The binder covers a patch of the target built from an exposed beta strand near the N terminus, a neighboring stretch of sheet, nearby loops and the C-terminal helix. The target is a putative thiol:disulphide interchange protein from Caldivirga, or possibly one domain of it.

Target sequence: MSDKWVISNVGDFLSKVDKYALKIKANGNAKGFVALFYDLHCPGCALLDVDLMDYLIQLNQKGIIDIIFVDYPVHRVEKLHAKVRVLFKKNPSQFLSTLNRIYSNMIEKGELVKDIQEVSDEEAAGELQAVNECKKLAKLVKVPGTPTIMAGRYDRNTGVALFGYDGPDSVMNLIREVIFEF

The starting minibinder, 71 residues long: MKSFYELSEKEQKRRRKLIDKVGEVLAKDGGPEIEIIPLEFVYSLPLSEEEIDNPEVIREPVKEYKKEREQ

Computed backbone of the complex, before any changes:
């Protein structure tokens, strides 16, 4: 199945990540990254989170990858994205737990979380430009929708993106193909 | 279709090398723009590990792929 694409000039993508996207850096200097293009109301993103975010966090804690979050609100959730970005800026662990709550509510309860009450609209307004720049970043790498998972190594200018989520094996194989050396 | 880890070590190495070299050709020929190409096409190239080192061997089929898709 041809859901994977080789991506050139990943250095340009990474330079914009440093300005606009959210990155959970590994301790030390990870050799690779996993970038998640995500929408907070996307069912595929919810499944990816529930199935694999703990695995990605384990790889991050082991120093193997940085985890990059690129806002791609295709369901008109720009303000909600801006609010969770405020949480990331305060504490990345709070961001991760909030994503898990949002996505678990969707899968387990059939409920869409529409607001983060503890973040004011004024605080969120400061993050809206970055959300919109991340949408441009998704267009730059020709992402067709959410979720999209890109894996790459910092010592290479090439990455591979998986368009869509069809279960954990495809994502774990992507990481093995691209990041782990043999 | 086999998963990556079920492939021989030789085929795994060939595939990783193909990813890198195709990406380098795309970057060199496309300039600063980000280009994409299907991974299945990249893996289908009938090139040995040794042939992959020559960028001209990669450039021609990549160019042909792009030309066919522009129409």
């Amino acid at each position: 199945m041809s859901d994977k694409w080789v991506i050139s000039n990943v250095g340009d993508f990474l330079s914009k990540v440093d300005k606009y996207a959210l990155k959970i850096k590994a301790n030390g200097n990870a050799k690779g990254f996993v970038a998640l293009f995500y929408d907070l109301h996307c069912p595929g993103c919810a499944l990816l989170d529930v199935d694999l975010m703990d695995y990605l966090i384990q790889l991050n804690q082991k120093g193997i990858i940085d985890i990059i979050f690129v806002d791609y609100p295709v369901h008109r959730v720009e303000k909600l994205h801006a609010k969770v970005r405020v949480l990331f800026k305060k504490n990345p662990s709070q961001f991760l737990s909030t994503l898990n709550r949002i996505y678990s509510n969707m899968i387990e309860k059939g409920e869409l979380v529409k607001d983060i009450q503890e973040v004011s609209d004024e605080e969120a307004a400061g993050e809206l430009q970055a959300v919109n720049e991340c949408k441009k970043l998704a267009k730059l790498v020709k992402v067709p929708g959410t979720p999209t998972i890109m894996a790459g190594r910092y010592d290479r200018n090439t990455g591979v993106a998986l368009f869509g989520y069809d279960g954990p094996d495809s994502v774990m194989n992507l990481i093995r193909e691209v990041i782990f050396e043999f | 279709m086999k998963s990556f880890y079920e492939l021989s070590e030789k085929e795994q190495k060939r595939r990783r090398k193909l990813i890198d070299k195709v990406g380098e050709v795309l970057a060199k020929d496309g300039g600063p723009e980000i280009e994409i190409i299907p991974l299945e096409f990249v893996y289908s190239l009938p090139l040995s590990e040794e042939e992959i080192d020559n960028p001209e061997v990669i450039r021609e089929p990549v160019k042909e792929y792009k030309k066919e898709r522009e129409q």

All structures here are computer models, and the effects on binding are predicted from them, not measured.

At the start, the binder's strand, residues 35 to 38, pairs with the target's strand around V6 and S8. The binder's first helix lies across target R156, V160 and R176, and its second begins beside target K4. Each candidate is built on the best design so far, called the template, and compared with it.

## Candidate 1: M1I and D20K

Together, M1I and D20K are expected to reduce affinity sharply. Binder M1 makes no lasting contact with the target, while D20, in the first helix, forms a salt bridge with target R156. The candidate cannot be placed reliably on the target. Putting a positive lysine opposite an arginine is a plausible cause, though the two substitutions are not tested separately. Neither is kept.

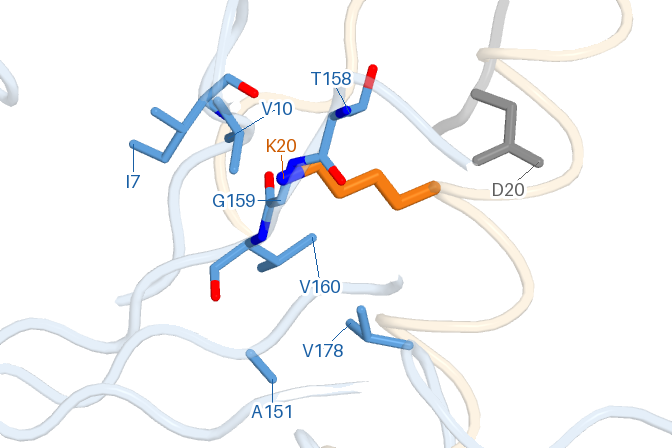
D20K overlaid on the template's pose near target T158, V160 and V178, with the old side chain gray, the new one orange and target residues blue. The close-ups each come from a single predicted structure, whose polar contacts are dashed; the text counts only contacts that most of the models share.

## Candidate 2: E35Y

E35Y, in the binder's strand, gives a poorer predicted binder. Tyrosine keeps the backbone hydrogen bonds that glutamate makes with target S8, while next door binder I34 loses touch with target F13. The unchanged pairing offers little explanation for the drop, and E35 stays.

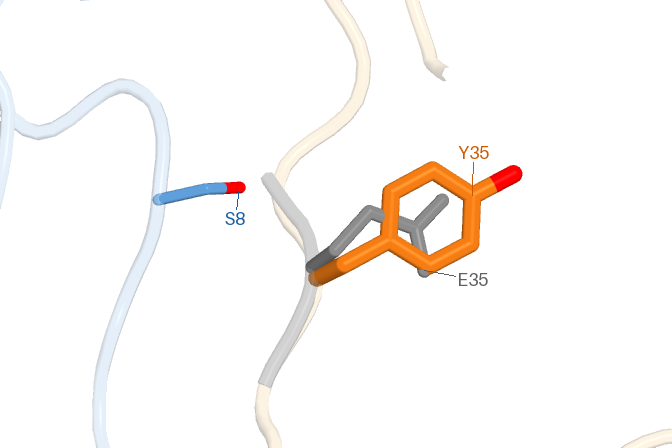
E35Y beside target S8.

## Candidate 3: Q12L

The predicted effect of Q12L is positive. Binder Q12, in the first helix, has no stable partner, but leucine rests against F182 at the target's C terminus. Pairing a nonpolar side chain with that ring probably accounts for the gain.

Binder K13 also reaches F182, and binder R16 adds a hydrogen bond to the target's V178 backbone, although it now sits near the like charge of target R153. Binder F4 and I34 give up some contacts. This candidate becomes the template.

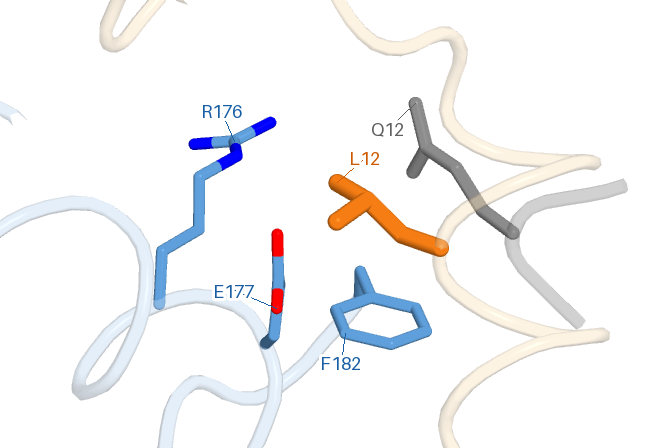
Q12L with target R176, E177 and F182.

## Candidate 4: K2Q

K2Q leaves predicted affinity essentially unchanged. Neither lysine nor glutamine engages the target from this loop at the binder's N terminus. Binder R16 loses its contacts with target V178, at no evident cost. The template keeps K2.

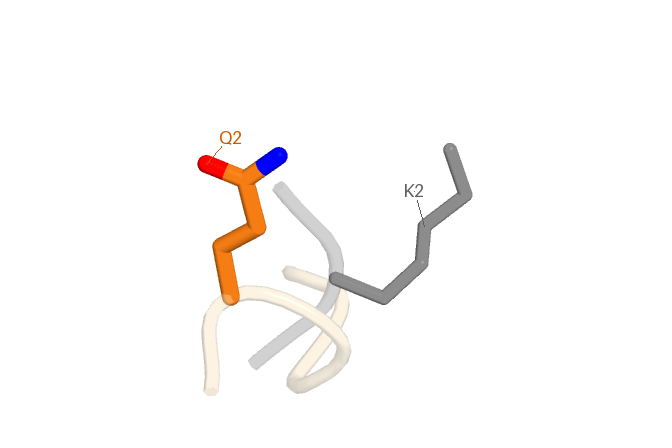
K2Q, with the old binder overlaid on the new pose and no target residue close enough to show.

## Candidate 5: I19L

I19L is expected to reduce affinity. From the binder's first helix, isoleucine sits against target V160, whereas leucine only grazes V6, V160 and E177. Binder I34 and P38 pick up contacts, but R16 loses target V178 and D20 no longer nestles against target R156.

The two side chains have the same atoms and different branching, which suggests that shape matters here as well as hydrophobicity. I19 is retained.

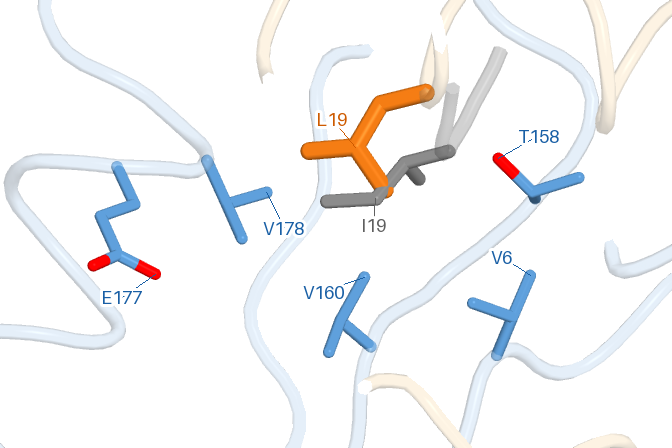
I19L among target V6, T158, V160, E177 and V178.

## Candidate 6: P38Y

With P38Y, the design is a much poorer predicted binder. Proline ends the binder's strand and lies against target S2; with tyrosine, no dependable binding pose emerges. Proline's ring may hold the backbone in shape for the turn into the second helix, or tyrosine may simply be too bulky. P38 remains.

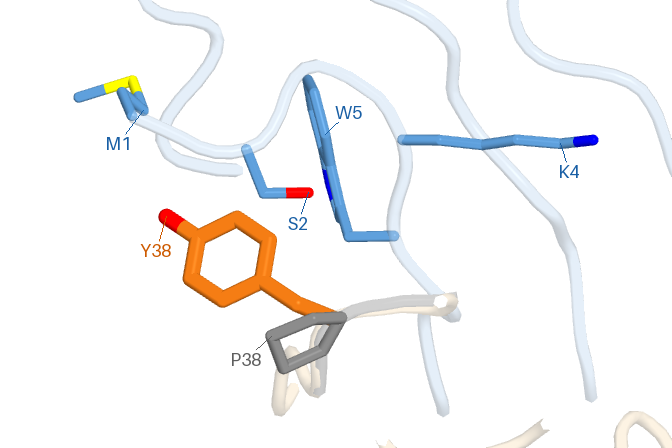
P38Y near target M1, S2, K4 and W5.

## Candidate 7: D20Y and I34V

D20Y and I34V together are expected to enhance affinity. Binder position 20 trades its salt bridge with target R156 for a broader fit: tyrosine lies against R153, R156, T158 and V178 and hydrogen bonds to the V178 backbone. An aromatic ring is well suited to lying along arginine side chains. Binder R16 meanwhile moves away from target R153 and V178.

In the loop before the binder's strand, I34 touches target N9, L140 and V141, while the smaller valine touches V141 and K142. The tyrosine looks the likelier source of the gain, but neither substitution is isolated. Both enter the template.

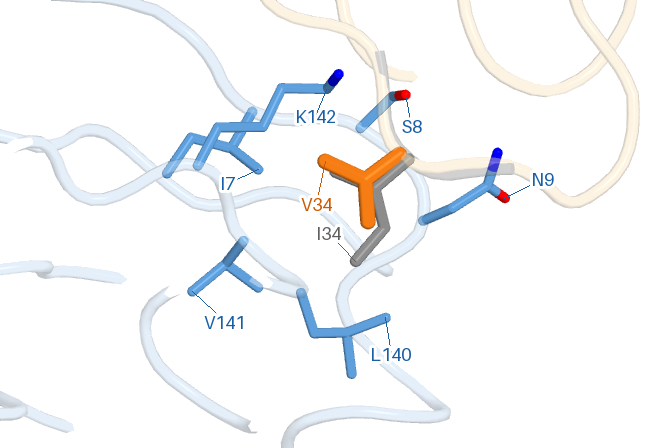
I34V with target I7, S8, N9, L140, V141 and K142.

## Candidate 8: E35M

For E35M, the predicted effect is negative. Methionine preserves the binder's backbone hydrogen bonds to target S8, and binder V34 even gains contact with target N9. As with tyrosine, the contacts do not explain the loss. Both replacements remove a negative charge, so a charged or strongly polar residue may suit this spot. E35 stays.

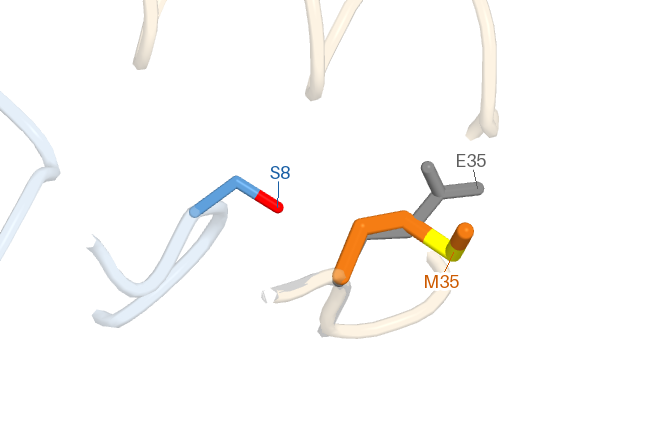
E35M next to target S8.

## Candidate 9: P32L

P32L is expected to reduce affinity substantially. Both proline and leucine merely brush target N9 from this binder loop. Elsewhere, binder Y20 loses contact with target R153, P38 shifts from target S2 to W5, and V34 gains target N9.

The effect may be indirect: proline could stiffen the loop so that its neighbors, G31 and E33, present their backbones to target N9. The template keeps P32.

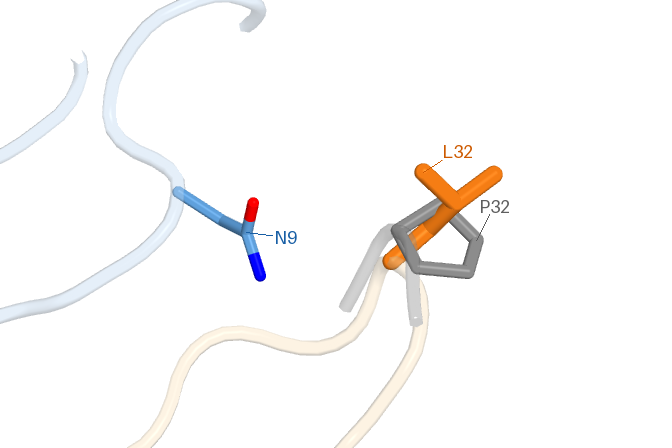
P32L beside target N9.

## Candidate 10: Y20E and A27S

Combining Y20E with A27S makes a far poorer predicted binder. Glutamate restores the salt bridge to target R156 but gives up tyrosine's contacts with R153, T158 and V178. At binder position 27, alanine only skims target S8, N9 and N157, and serine adds a hydrogen bond to the N9 backbone.

The result fits the idea that broad coverage at position 20 is worth more than a salt bridge, although the serine may share responsibility. Both substitutions are dropped.

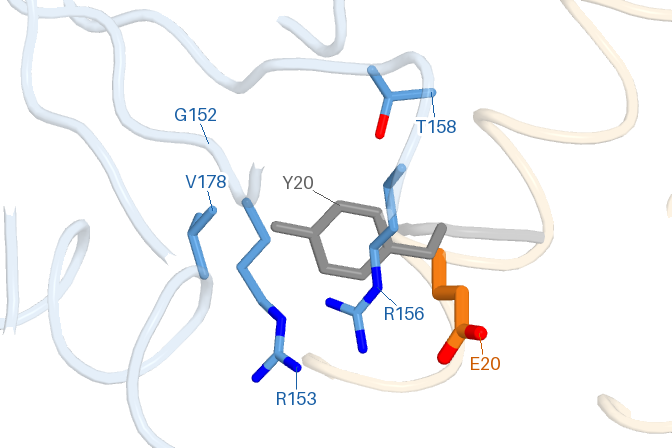
Y20E with target G152, R153, R156, T158 and V178.

## Candidate 11: L39W

The predicted effect of L39W is strongly negative. Leucine begins the binder's second helix, hydrogen bonding backbone to backbone with target K4 and resting on K4 and V160. Tryptophan keeps the K4 contacts but meets V6 and E177 in place of V160, and binder Y43 loses its hydrogen bond to target E177. The large ring probably cannot settle where leucine does. L39 is retained.

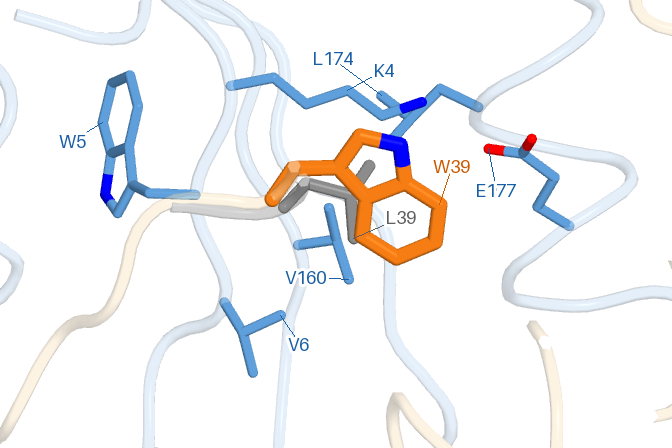
L39W among target K4, W5, V6, V160, L174 and E177.

## Candidate 12: L39G

L39G is expected to reduce affinity greatly. Glycine holds none of leucine's contacts with target K4 and V160, including the backbone bond, and the binder adopts a different pose. Taken with the tryptophan result, this suggests that the site needs filling, but by a side chain of moderate size. L39 stays in the template.

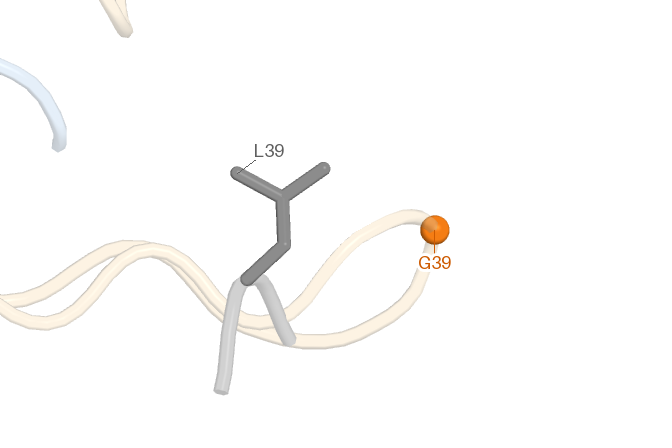
L39G, with the old binder overlaid on the new pose and no target residue near enough to draw.

## Candidate 13: R16Q

R16Q yields a better predicted binder. Arginine, in the binder's first helix, hydrogen bonds to the target's R176 backbone and lies against E177 and F182. Glutamine instead bonds to target R153 and to the backbones of E177 and F180.

A neutral amide can both donate and accept hydrogen bonds, so it can plausibly serve backbone carbonyls and an arginine at once, without bringing another positive charge near R153. Q16 joins the template.

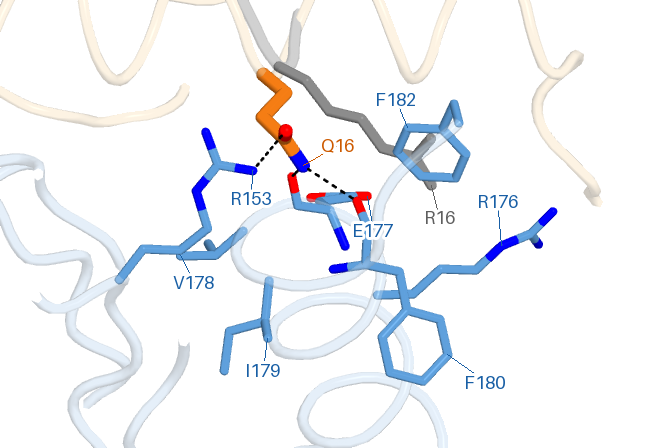
R16Q with target R153, E177, F180, F182 and their neighbors.

## Candidate 14: Q16E and G23N

Q16E paired with G23N has a large negative predicted effect. In the template, binder Q16 bonds to target R153, E177 and F180, and G23, further along the helix, lightly touches target V6, S8 and T158. The candidate has no trustworthy pose.

Glutamate cannot donate hydrogen bonds to backbone carbonyls, and asparagine may crowd a spot where glycine lets the helix come close. Either or both could be responsible, and neither is kept.

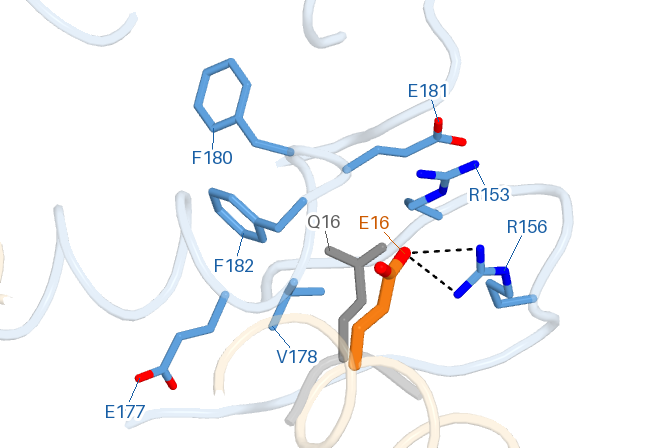
Q16E near target R153, E177, F180 and F182.

## Candidate 15: I37E

I37E produces a much poorer predicted binder. This position in the binder's strand keeps its backbone hydrogen bonding with target V6, and binder I19 gains contact with the same valine, so the contacts do not account for the drop. Glutamate may bring charge into nonpolar surroundings, and it favors strands less than isoleucine does. I37 remains.

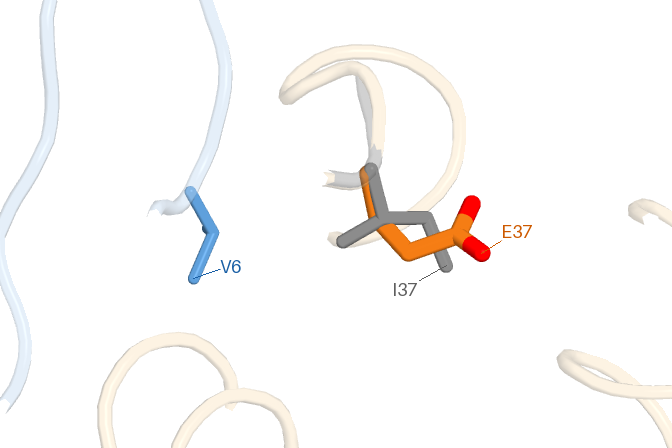
I37E beside target V6.

## Candidate 16: L12M

L12M is about as good a predicted binder as the template. Methionine maintains leucine's contact with target F182 and also reaches target E177. Either nonpolar side chain seems able to cover the ring, and the extra reach brings no clear benefit. The template keeps L12.

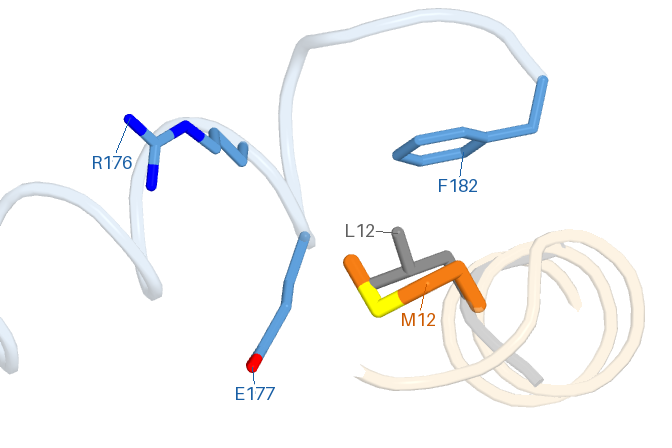
L12M with target R176, E177 and F182.

## Candidate 17: V34W

V34W is expected to reduce affinity markedly. Binder V34 sits against target V141 and K142. Tryptophan leaves K142, spreads over I7, N9, D12, L140 and V141, and hydrogen bonds to the N9 backbone, while binder Q16 gains contact with target F182.

More contact does not bring a better prediction here. Perhaps the bulky ring strains a loop that accommodates valine or isoleucine. V34 stays.

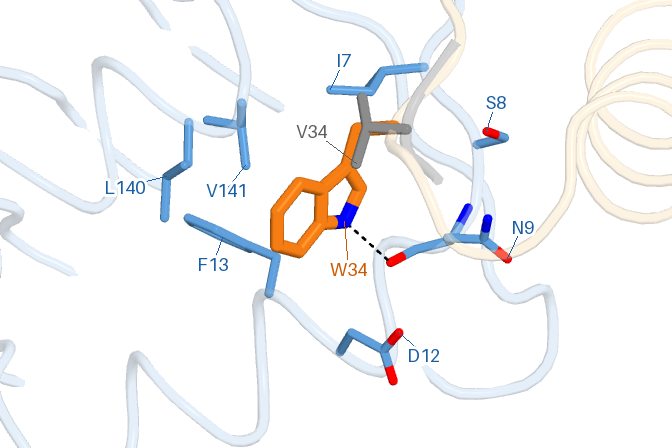
V34W among target I7, N9, D12, L140 and V141.

## What the target wants

The best design is candidate 13, carrying Q12L, R16Q, D20Y and I34V. It is a far better predicted binder than the starting design, and its interface is modelled with confidence.

Final sequence: MKSFYELSEKELKRRQKLIYKVGEVLAKDGGPEVEIIPLEFVYSLPLSEEEIDNPEVIREPVKEYKKEREQ

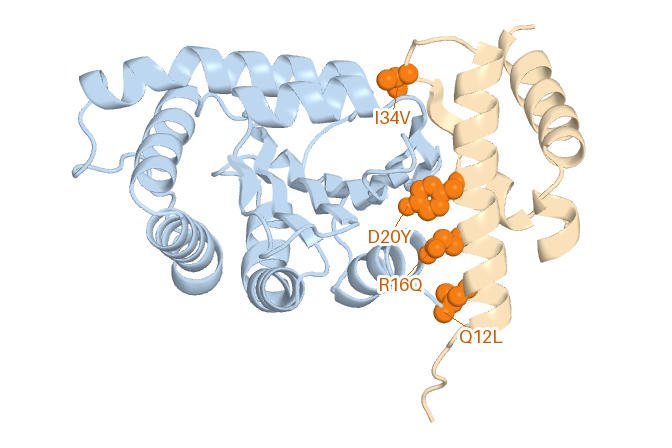
The final complex, with the target pale blue, the binder pale orange and the side chains that differ from the start as orange spheres.

The predictions favor a binder that pairs its backbone with target K4, V6 and S8, using positions 39, 37 and 35. Side chains still matter along this stretch: glutamate is preferred at 35, isoleucine at 37, proline at 38 and a medium-sized leucine at 39. Binder I36 rests on target W5, I7 and K142, and Y43 bonds to target E177, though neither is varied here. The preceding loop does best with proline at 32 and a compact, branched residue at 34.

On the binder's first helix, the predictions favor leucine or methionine at 12 against target F182, a neutral glutamine at 16 between target R153 and the C-terminal backbone, and isoleucine at 19 against target V160. Tyrosine at 20, spanning target R153, R156 and T158, also appears favorable, though it is only tested alongside other substitutions.

They argue against tryptophan at binder positions 34 and 39, glycine at 39, charge at 37 and replacing either of the prolines at 32 and 38. More tentatively, they discourage lysine or glutamate at 20, glutamate at 16 and a larger residue at 23.